# Fitting a nanobody to an ankyrin repeat surface

How does a binder cover oily side chains without stranding the polar groups beside them? That is the problem posed by this site on an ankyrin repeat domain-containing protein from an unclassified Streptomyces, where leucine, methionine and phenylalanine lie close to aspartate and asparagine. Every structure and binding effect described here is computed, and none is measured.

Target sequence: MVADFSPAHQAVEMEDLDALGKLLDVGADVHEEHDGLSLLHHALDIAFNSDAECGEKQIDTVAFLLSRGADPTRRSGGGTGVSAEHMAFLADNARIFGMFAAWKREHGL

Starting nanobody: QVQLVETGGGSVQAGDSLTLSCAASERIDGFYALGWYRQVPGKEREPVAALSIKRDSTNYADSVEGRFTISRDNAKNTMYLRMSSLKPEDTAVYYCAAFTRDSDGPFSFYWGQGTQVTVSS

A model of the two together, with the target as the first chain:
């Protein structure tokens, strides 16, 4: 299925942080969803599809989204789906899960 | 399309052991990962244990490490959570979860319906 991604989701797909940042600067919603995936879920899907170790680009994309206000505890589908944190724990990705744990500490969770 | 069914919940005393089962409607040896979460009313679901098929590894929440063991039986399409040294704070609804991917789509994440575990002091 060819993706009809929004510009922000396309930027995540292409791992183009400059484009993503410009879109967020002019008002794109950091929590927008496309086909049930937020930008953060989309970044994780890319990361988990790559070879076993997450590359620097995937880590950078996740870190960037967190810095721009993405909430890794927010469940997709209006609260009925899974959160990015759920995905990272089950995939046993210690680097990404650790980033989410740090985010939670900073936000009082 | 994956359906997960938890069994084995119940009421026990502090210090007891209990084993939960999660039967899957598809072969689990092809999944990316399986795991257990739990939820206390009014709180978010929290991770308990993960069994990554892809990474051939297990992971546990700090609060249960050393007391709980996740395992699987591929022939029965079933995952298990053996819980020992149970504490009242382990009281929750326990959900199994599966993380799957078809060959050309995004990852899919499935929850079971939950099974209640109650630990009395």
């Amino acid at each position: 299925m060819v993706a009809d991604f929004s510009p922000a989701h396309q930027a995540v797909e292409m791992e183009d942080l400059d484009a993503l940042g410009k879109l967020l600067d002019v008002g794109a919603d950091v929590h927008e969803e496309h086909d049930g995936l937020s930008l953060l879920h989309h970044a994780l899907d890319i990361a988990f599809n790559s070879d076993a170790e997450c590359g620097e680009k995937q880590i950078d994309t996740v870190a960037f989204l967190l810095s721009r206000g993405a909430d890794p505890t927010r469940r997709s589908g209006g609260g009925t789906g899974v959160s990015a944190e759920h995905m990272a724990f089950l995939a046993d990705n210690a680097r990404i899960f650790g980033m989410f744990a740090a985010w939670k500490r900073e936000h009082g969770l | 399309q994956v359906q997960l069914v938890e069994t084995g919940g119940g009421s026990v005393q502090a210090g007891d052991s209990l084993t939960l089962s999660c039967a899957a409607s598809e072969r689990i040896d092809g999944f990316y990962a399986l795991g257990w979460y739990r939820q206390v009313p009014g709180k978010e679901r929290e991770p308990v244990a993960a069994l990554s098929i892809k990474r051939d590894s297990t992971n546990y929440a700090d609060s249960v490490e050393g007391r709980f063991t996740i395992s699987r039986d591929n022939a029965k399409n079933t995952m298990y959570l053996r819980m020992s040294s149970l504490k009242p704070e382990d009281t929750a609804v326990y959900y199994c979860a599966a993380f799957t991917r078809d060959s050309d789509g995004p990852f899919s994440f499935y929850w079971g319906q939950g099974t209640q575990v109650t630990v009395s002091s």

Numbering is sequential along each chain rather than by an antibody scheme. All swaps are in the nanobody. Each mutant is made from and compared with the reference, the best design so far.

## The loops around target Leu90 and Asn49

What do Y32W, G35A, S52K and R101D do together? Tyr32 rests on target Ala91, Gly35 and Ser52 graze target Leu90, and Arg101 hydrogen-bonds to target Asn49. Predicted affinity is far lower, and no reliable pose emerges. Added bulk could crowd the target's helix, while Asp101 may be repelled by target Asp45.

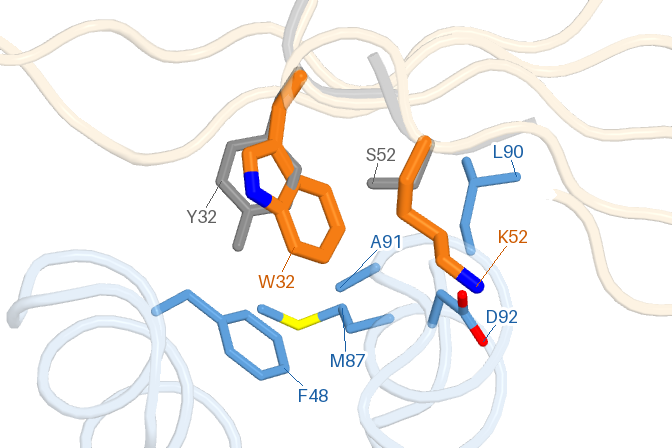
Y32W and S52K overlaid on the reference pose near target Leu90 and Ala91, with old side chains gray, new ones orange and target residues blue. In every panel, a dashed line is a polar contact in that particular model; the description keeps to bonds found in a majority of the models.

How does G35A fare alongside Y32R, A50R and F109H? Besides the Tyr32 and Gly35 contacts, this involves Ala50, against target Phe89 and Leu90, and Phe109, against target Val82, His86 and Leu90. The mutant ranks far lower, with its placement uncertain. Arginine at 50 would plausibly force a long, charged group into a snug nonpolar space.

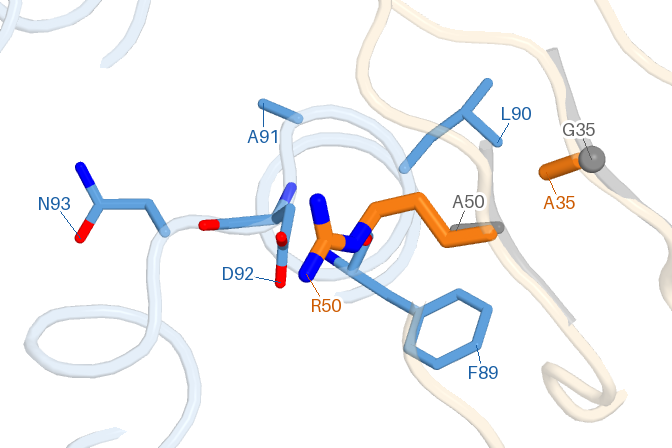
A50R and G35A overlaid on the reference pose near target Phe89 and Leu90.

What follows from R55D and R101L? Arg55 hydrogen-bonds to the backbone of target Asp92, and Arg101 to target Asn49. The pair is predicted to weaken binding. Asp55 makes no lasting contact, and Leu101 lies against target Phe48 and Asn49 without a hydrogen bond. The new packing apparently does not repay the lost polar contacts.

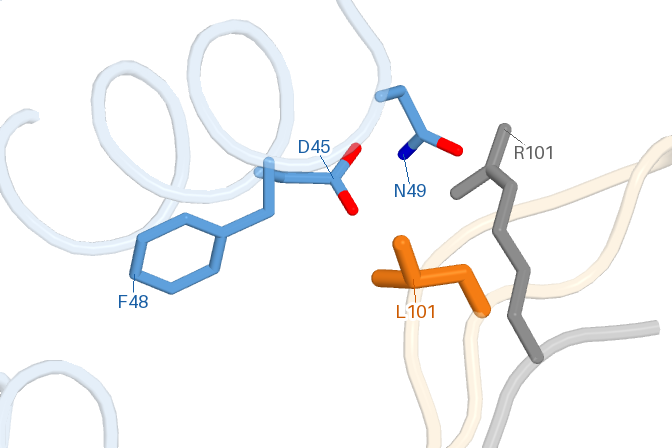
R101L with target Asp45, Phe48 and Asn49.

## CDR3 and the hydrophobic patch

What is the effect of Y32G, L34I, F99G and F109V? Tyr32 meets target Ala91, Leu34 skims target Leu90, and the two phenylalanines cover a patch including target Phe48, Val82, Met87 and Leu90. The modelled interaction gets weaker, and no pose is dependable. Removing three rings probably leaves too little surface to bury.

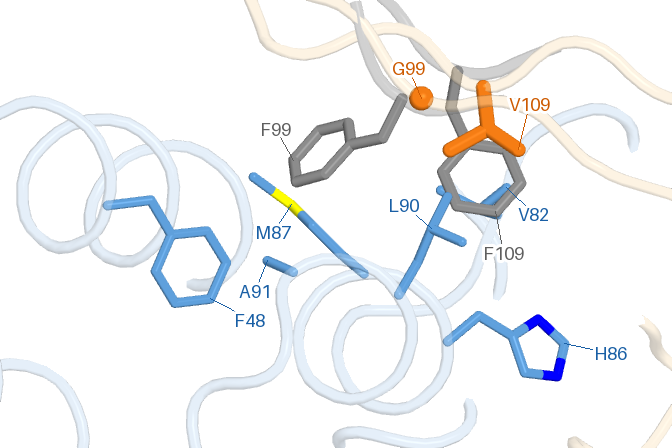
F109V and F99G with target Phe48, Val82, Met87 and Leu90.

And A33M, F99W, F107N and F109D? Ala33, Phe99 and Phe109 all touch target Leu90, while Phe107 lies against target Asp45, Phe48 and Asn49, its backbone hydrogen-bonded to Asp45. This set is predicted to destabilize the complex severely. With no trustworthy pose, crowding at 33 and 99 and polar groups on an oily patch are only suspects.

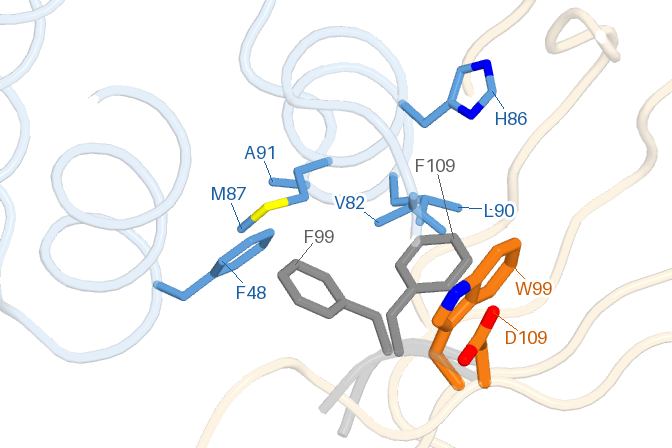
F99W and F109D with target Phe48, Val82, Met87 and Leu90.

What about N59G with F107Y? Asn59 only brushes target Phe89 and Asp92, whereas Phe107 sits against target Asp45, Phe48 and Asn49. The mutant ranks lower and cannot be placed confidently. Tyrosine's hydroxyl may lack room or a partner, though glycine could also loosen CDR2.

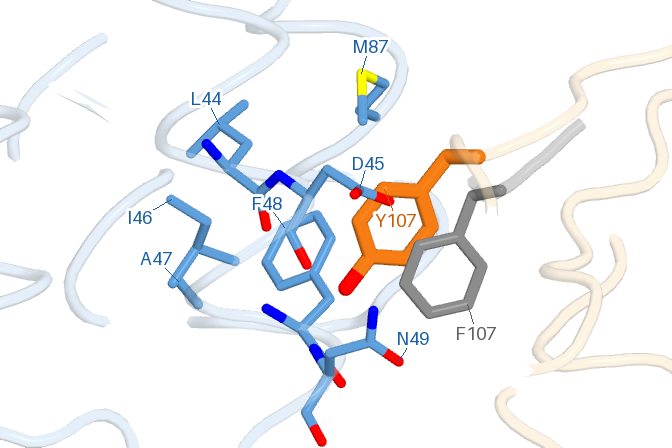
F107Y overlaid on the reference pose near target Asp45, Phe48 and Asn49.

Where do L34M, R55G, F99L and F109M lead? Leu34 grazes target Leu90, Arg55 holds the target's Asp92 backbone, and both phenylalanines cover the patch. Predicted affinity is about unchanged, so the reference stays. The pose shifts and Gly55 loses contact, but Leu99 meets target Met87 and Leu90, and Met109 keeps its predecessor's partners. Sizeable nonpolar side chains seem able to stand in for these rings.

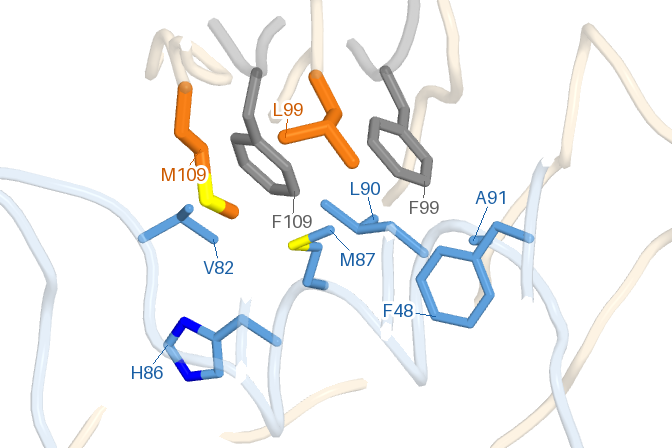
F109M and F99L with target Val82, His86, Met87 and Leu90.

How does F99L do with A50F, R55K and P106N? Phe99 covers the patch, Ala50 meets target Phe89 and Leu90, Arg55 reaches target Asp92, and Pro106 touches target Leu37. The modelled interaction gets much weaker, with no credible pose. Leu99 is tolerated in the previous mutant, so suspicion falls elsewhere, especially on a ring in Ala50's small space.

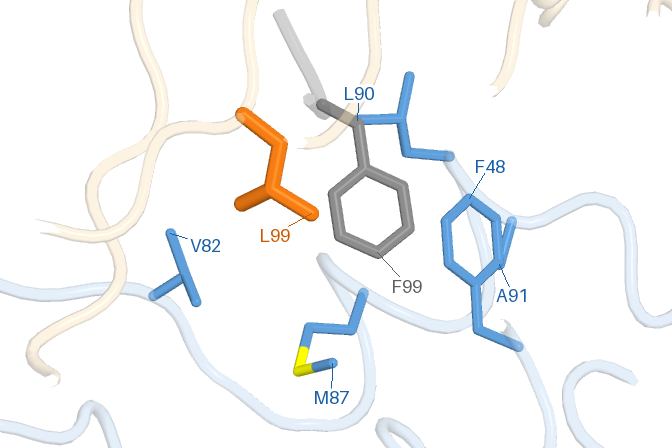
F99L with target Phe48, Met87, Leu90 and Ala91.

## The helix end at target Leu90 to Asp92

What happens with L34I, S52F, R55E and F107R? Leu34 and Ser52 lightly touch target Leu90, Arg55 bonds to the target's Asp92 backbone, and Phe107 lies on target Phe48. Predicted affinity is much lower, and the pose is unresolved. Glu55 could repel target Asp92, and Arg107 trades a flat nonpolar ring for a charge.

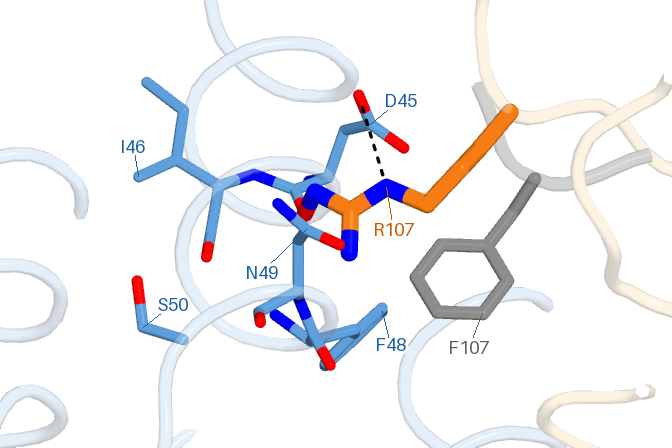
F107R with target Asp45, Phe48 and Asn49.

What comes of pairing A33S with F99L? Ala33 touches target Leu90, and Phe99 contacts target Phe48, Met87, Leu90 and Ala91. The pair is predicted to strengthen binding and becomes the reference. Ser33 keeps its packing and adds a hydrogen bond to the Leu90 backbone, while Leu99 retains all but Met87. Framework Arg45 also gains a backbone hydrogen bond with target His86. A small hydroxyl probably suits the exposed backbone near a helix end, though neither swap is tested alone.

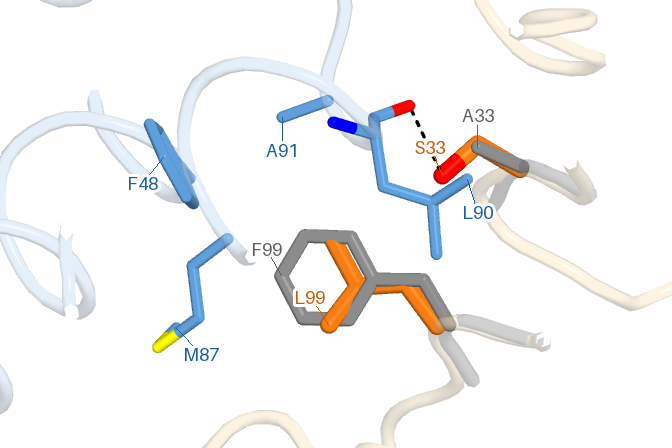
F99L and A33S with target Phe48, Met87, Leu90 and Ala91.

Do L34M, K54R, S57T and T100V make a difference? Leu34 skims target Leu90, Lys54 forms a salt bridge with target Asp51, Ser57 hydrogen-bonds to target Asp92, and Thr100 has no regular partner. The mutant ranks about level and is not kept. Thr57 preserves the hydrogen bond, while Arg54 merely rests against Asp51, suggesting that this salt bridge contributes little.

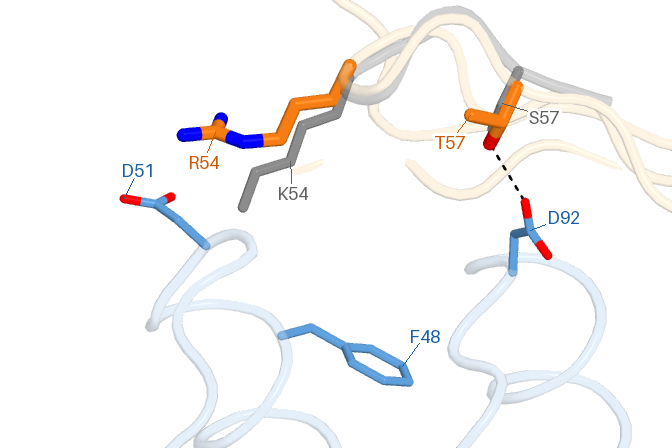
K54R and S57T with target Asp51 and Asp92.

## The flanks at target Val82 and Asp45

How do Y32L, A97H, R101H and F109E compare? Tyr32 meets target Ala91, Ala97 grazes target Leu90, Arg101 bonds to target Asn49, and Phe109 spans target Val82, His86, Met87 and Leu90. They are predicted to weaken binding. His101 hydrogen-bonds to target Asp45 and Asn49, and Glu109 to target Ser76 and the Val82 backbone. However, Glu109 abandons the rest of the patch, and binder Ser33 and Tyr37 lose their bonds to the target's backbone. The new hydrogen bonds seem a poor exchange.

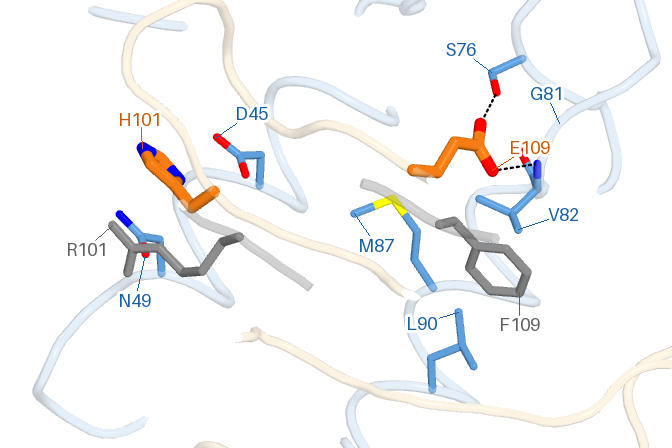
F109E and R101H with target Asp45, Asn49, Ser76 and Val82.

What if Y32L comes with L99V, R101L and F107L? Tyr32 and Leu99 touch target Ala91, Leu99 and Phe107 share target Phe48, and Arg101 bonds to target Asn49. The mutant ranks far lower and has no convincing pose. All four replacements are nonpolar, so the result suggests that shape and polar partners matter too.

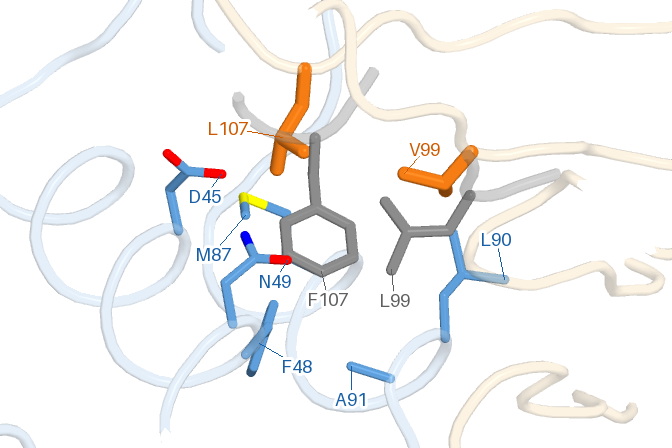
F107L and L99V with target Phe48, Met87 and Leu90.

What do S52N, A98S, G105K and F109W bring? Ser52 brushes target Ala91 and Asp92, Ala98 grazes target Leu90, Gly105 has no steady contact, and Phe109 covers the Val82 side of the target's patch. Predicted affinity is higher, and all four carry forward. Trp109 keeps the same partners, while Asn52 and Arg55 gain hydrogen bonds to the target's Ala91 backbone. Those bonds may explain the gain, although Leu99 loses touch with target Leu90 and Ala91. Ser98 and Lys105 add no clear contacts.

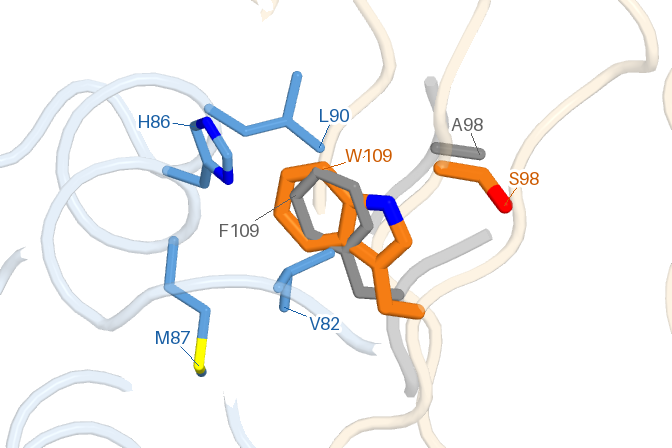
F109W and A98S with target Val82, His86, Met87 and Leu90.

What results from D29E, S57N, P106R and W109F? Asp29 has no lasting partner, Ser57 bonds to target Asp92, Pro106 touches target Leu37, and Trp109 covers the patch. The set is predicted to stabilize the complex and becomes the reference. Arg106 keeps the Leu37 contact and adds a salt bridge to target Asp45, a plausible source of the gain. Leu99 regains target Leu90 and Ala91, while Asn57 gives up the hydrogen bond. Phe109 holds the same partners, so tryptophan seems unnecessary.

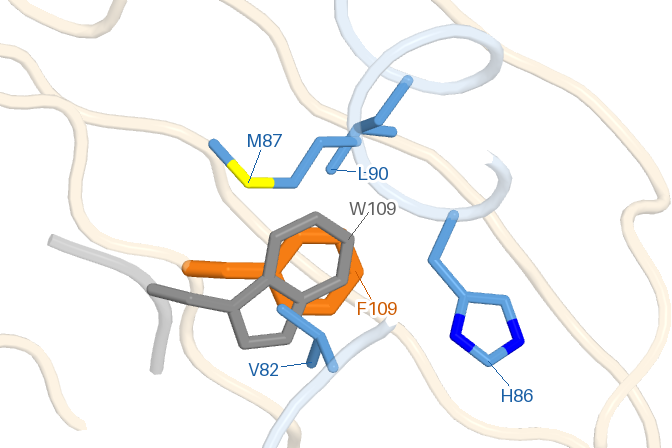
W109F with target Val82, His86, Met87 and Leu90.

How do Y32A, G35W, K105S and F107L fare? Tyr32 rests on target Ala91, Gly35 skims target Leu90, and the backbones of Lys105 and Phe107 bond to target Asn49 and Asp45, respectively. The modelled interaction gets far weaker, with no reliable pose. Tryptophan probably cannot fit glycine's space, and leucine may cover less of the target than Phe107.

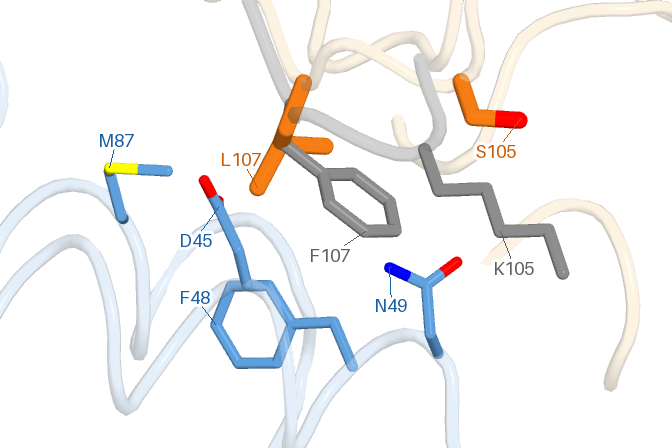
F107L and K105S overlaid on the reference pose near target Asp45, Phe48 and Asn49.

What about Y32G, S98D, L99R and F107W? Tyr32 touches target Ala91, Ser98 grazes target Leu90, and Leu99 and Phe107 both meet target Phe48. Predicted affinity is far lower, and the placement is doubtful. Burying charges at 98 and 99 is likely costly, which obscures the effect of Trp107.

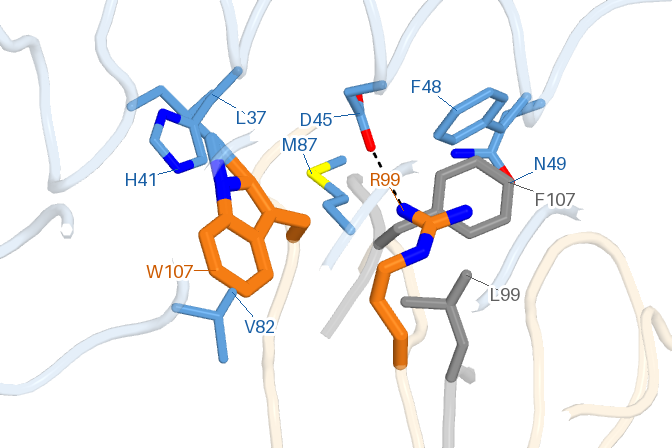
F107W and L99R with target Asp45, Phe48 and Met87.

What do A50L and N59F do beside target Phe89? Ala50 sits against it and target Leu90, while Asn59 only brushes it and target Asp92. The mutant ranks far lower, without a dependable pose. Arginine, phenylalanine and leucine at 50 all accompany large predicted losses, suggesting a size limit, although Phe59 may contribute.

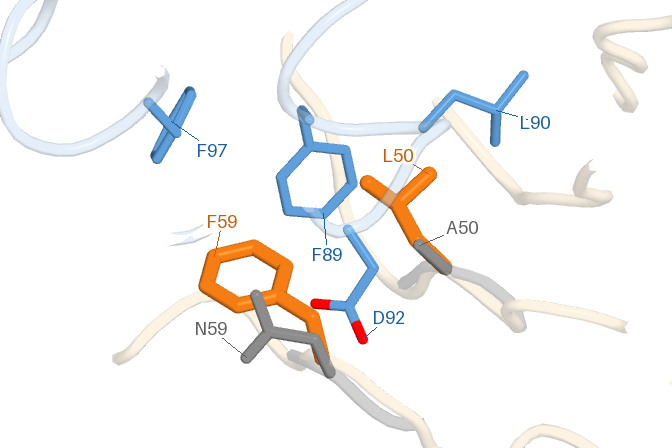
A50L and N59F overlaid on the reference pose near target Phe89, Leu90 and Asp92.

## The whole interface

The best design carries D29E, A33S, S52N, S57N, A98S, F99L, G105K and P106R. It ranks far higher than the start, and its predicted interface is moderately confident.

Final nanobody: QVQLVETGGGSVQAGDSLTLSCAASERIEGFYSLGWYRQVPGKEREPVAALNIKRDNTNYADSVEGRFTISRDNAKNTMYLRMSSLKPEDTAVYYCASLTRDSDKRFSFYWGQGTQVTVSS

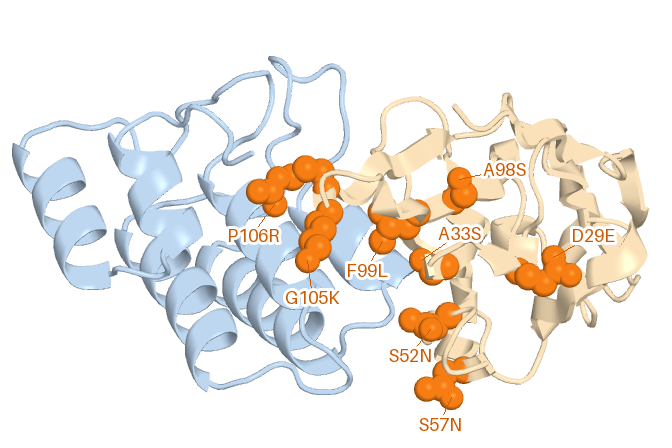
The final complex, with the target pale blue, the nanobody pale orange and side chains that differ from the start as orange spheres.

The predictions favor well-fitted nonpolar cover over target Phe48, Val82, Met87 and Leu90: leucine at binder position 99, phenylalanine at 107 and a large hydrophobic residue at 109. Binder Tyr32 rests on target Ala91, and framework Tyr37, Pro47 and Trp111 extend the cover around target Val82, His86 and Phe89.

Around that core, they favor hydrogen bonds from binder Ser33, Tyr37 and Asn52 to the target's backbone, and from Arg101 to target Asn49. Binder Arg55 and Arg106 supply positive partners for target Asp92 and Asp45.

They disfavor added bulk at binder positions 35 and 50, charges at 99 and 109, acids at 55, and replacing Tyr32, Arg101 or Phe107. Because the swaps always come in groups, these preferences are inferred from recurring patterns.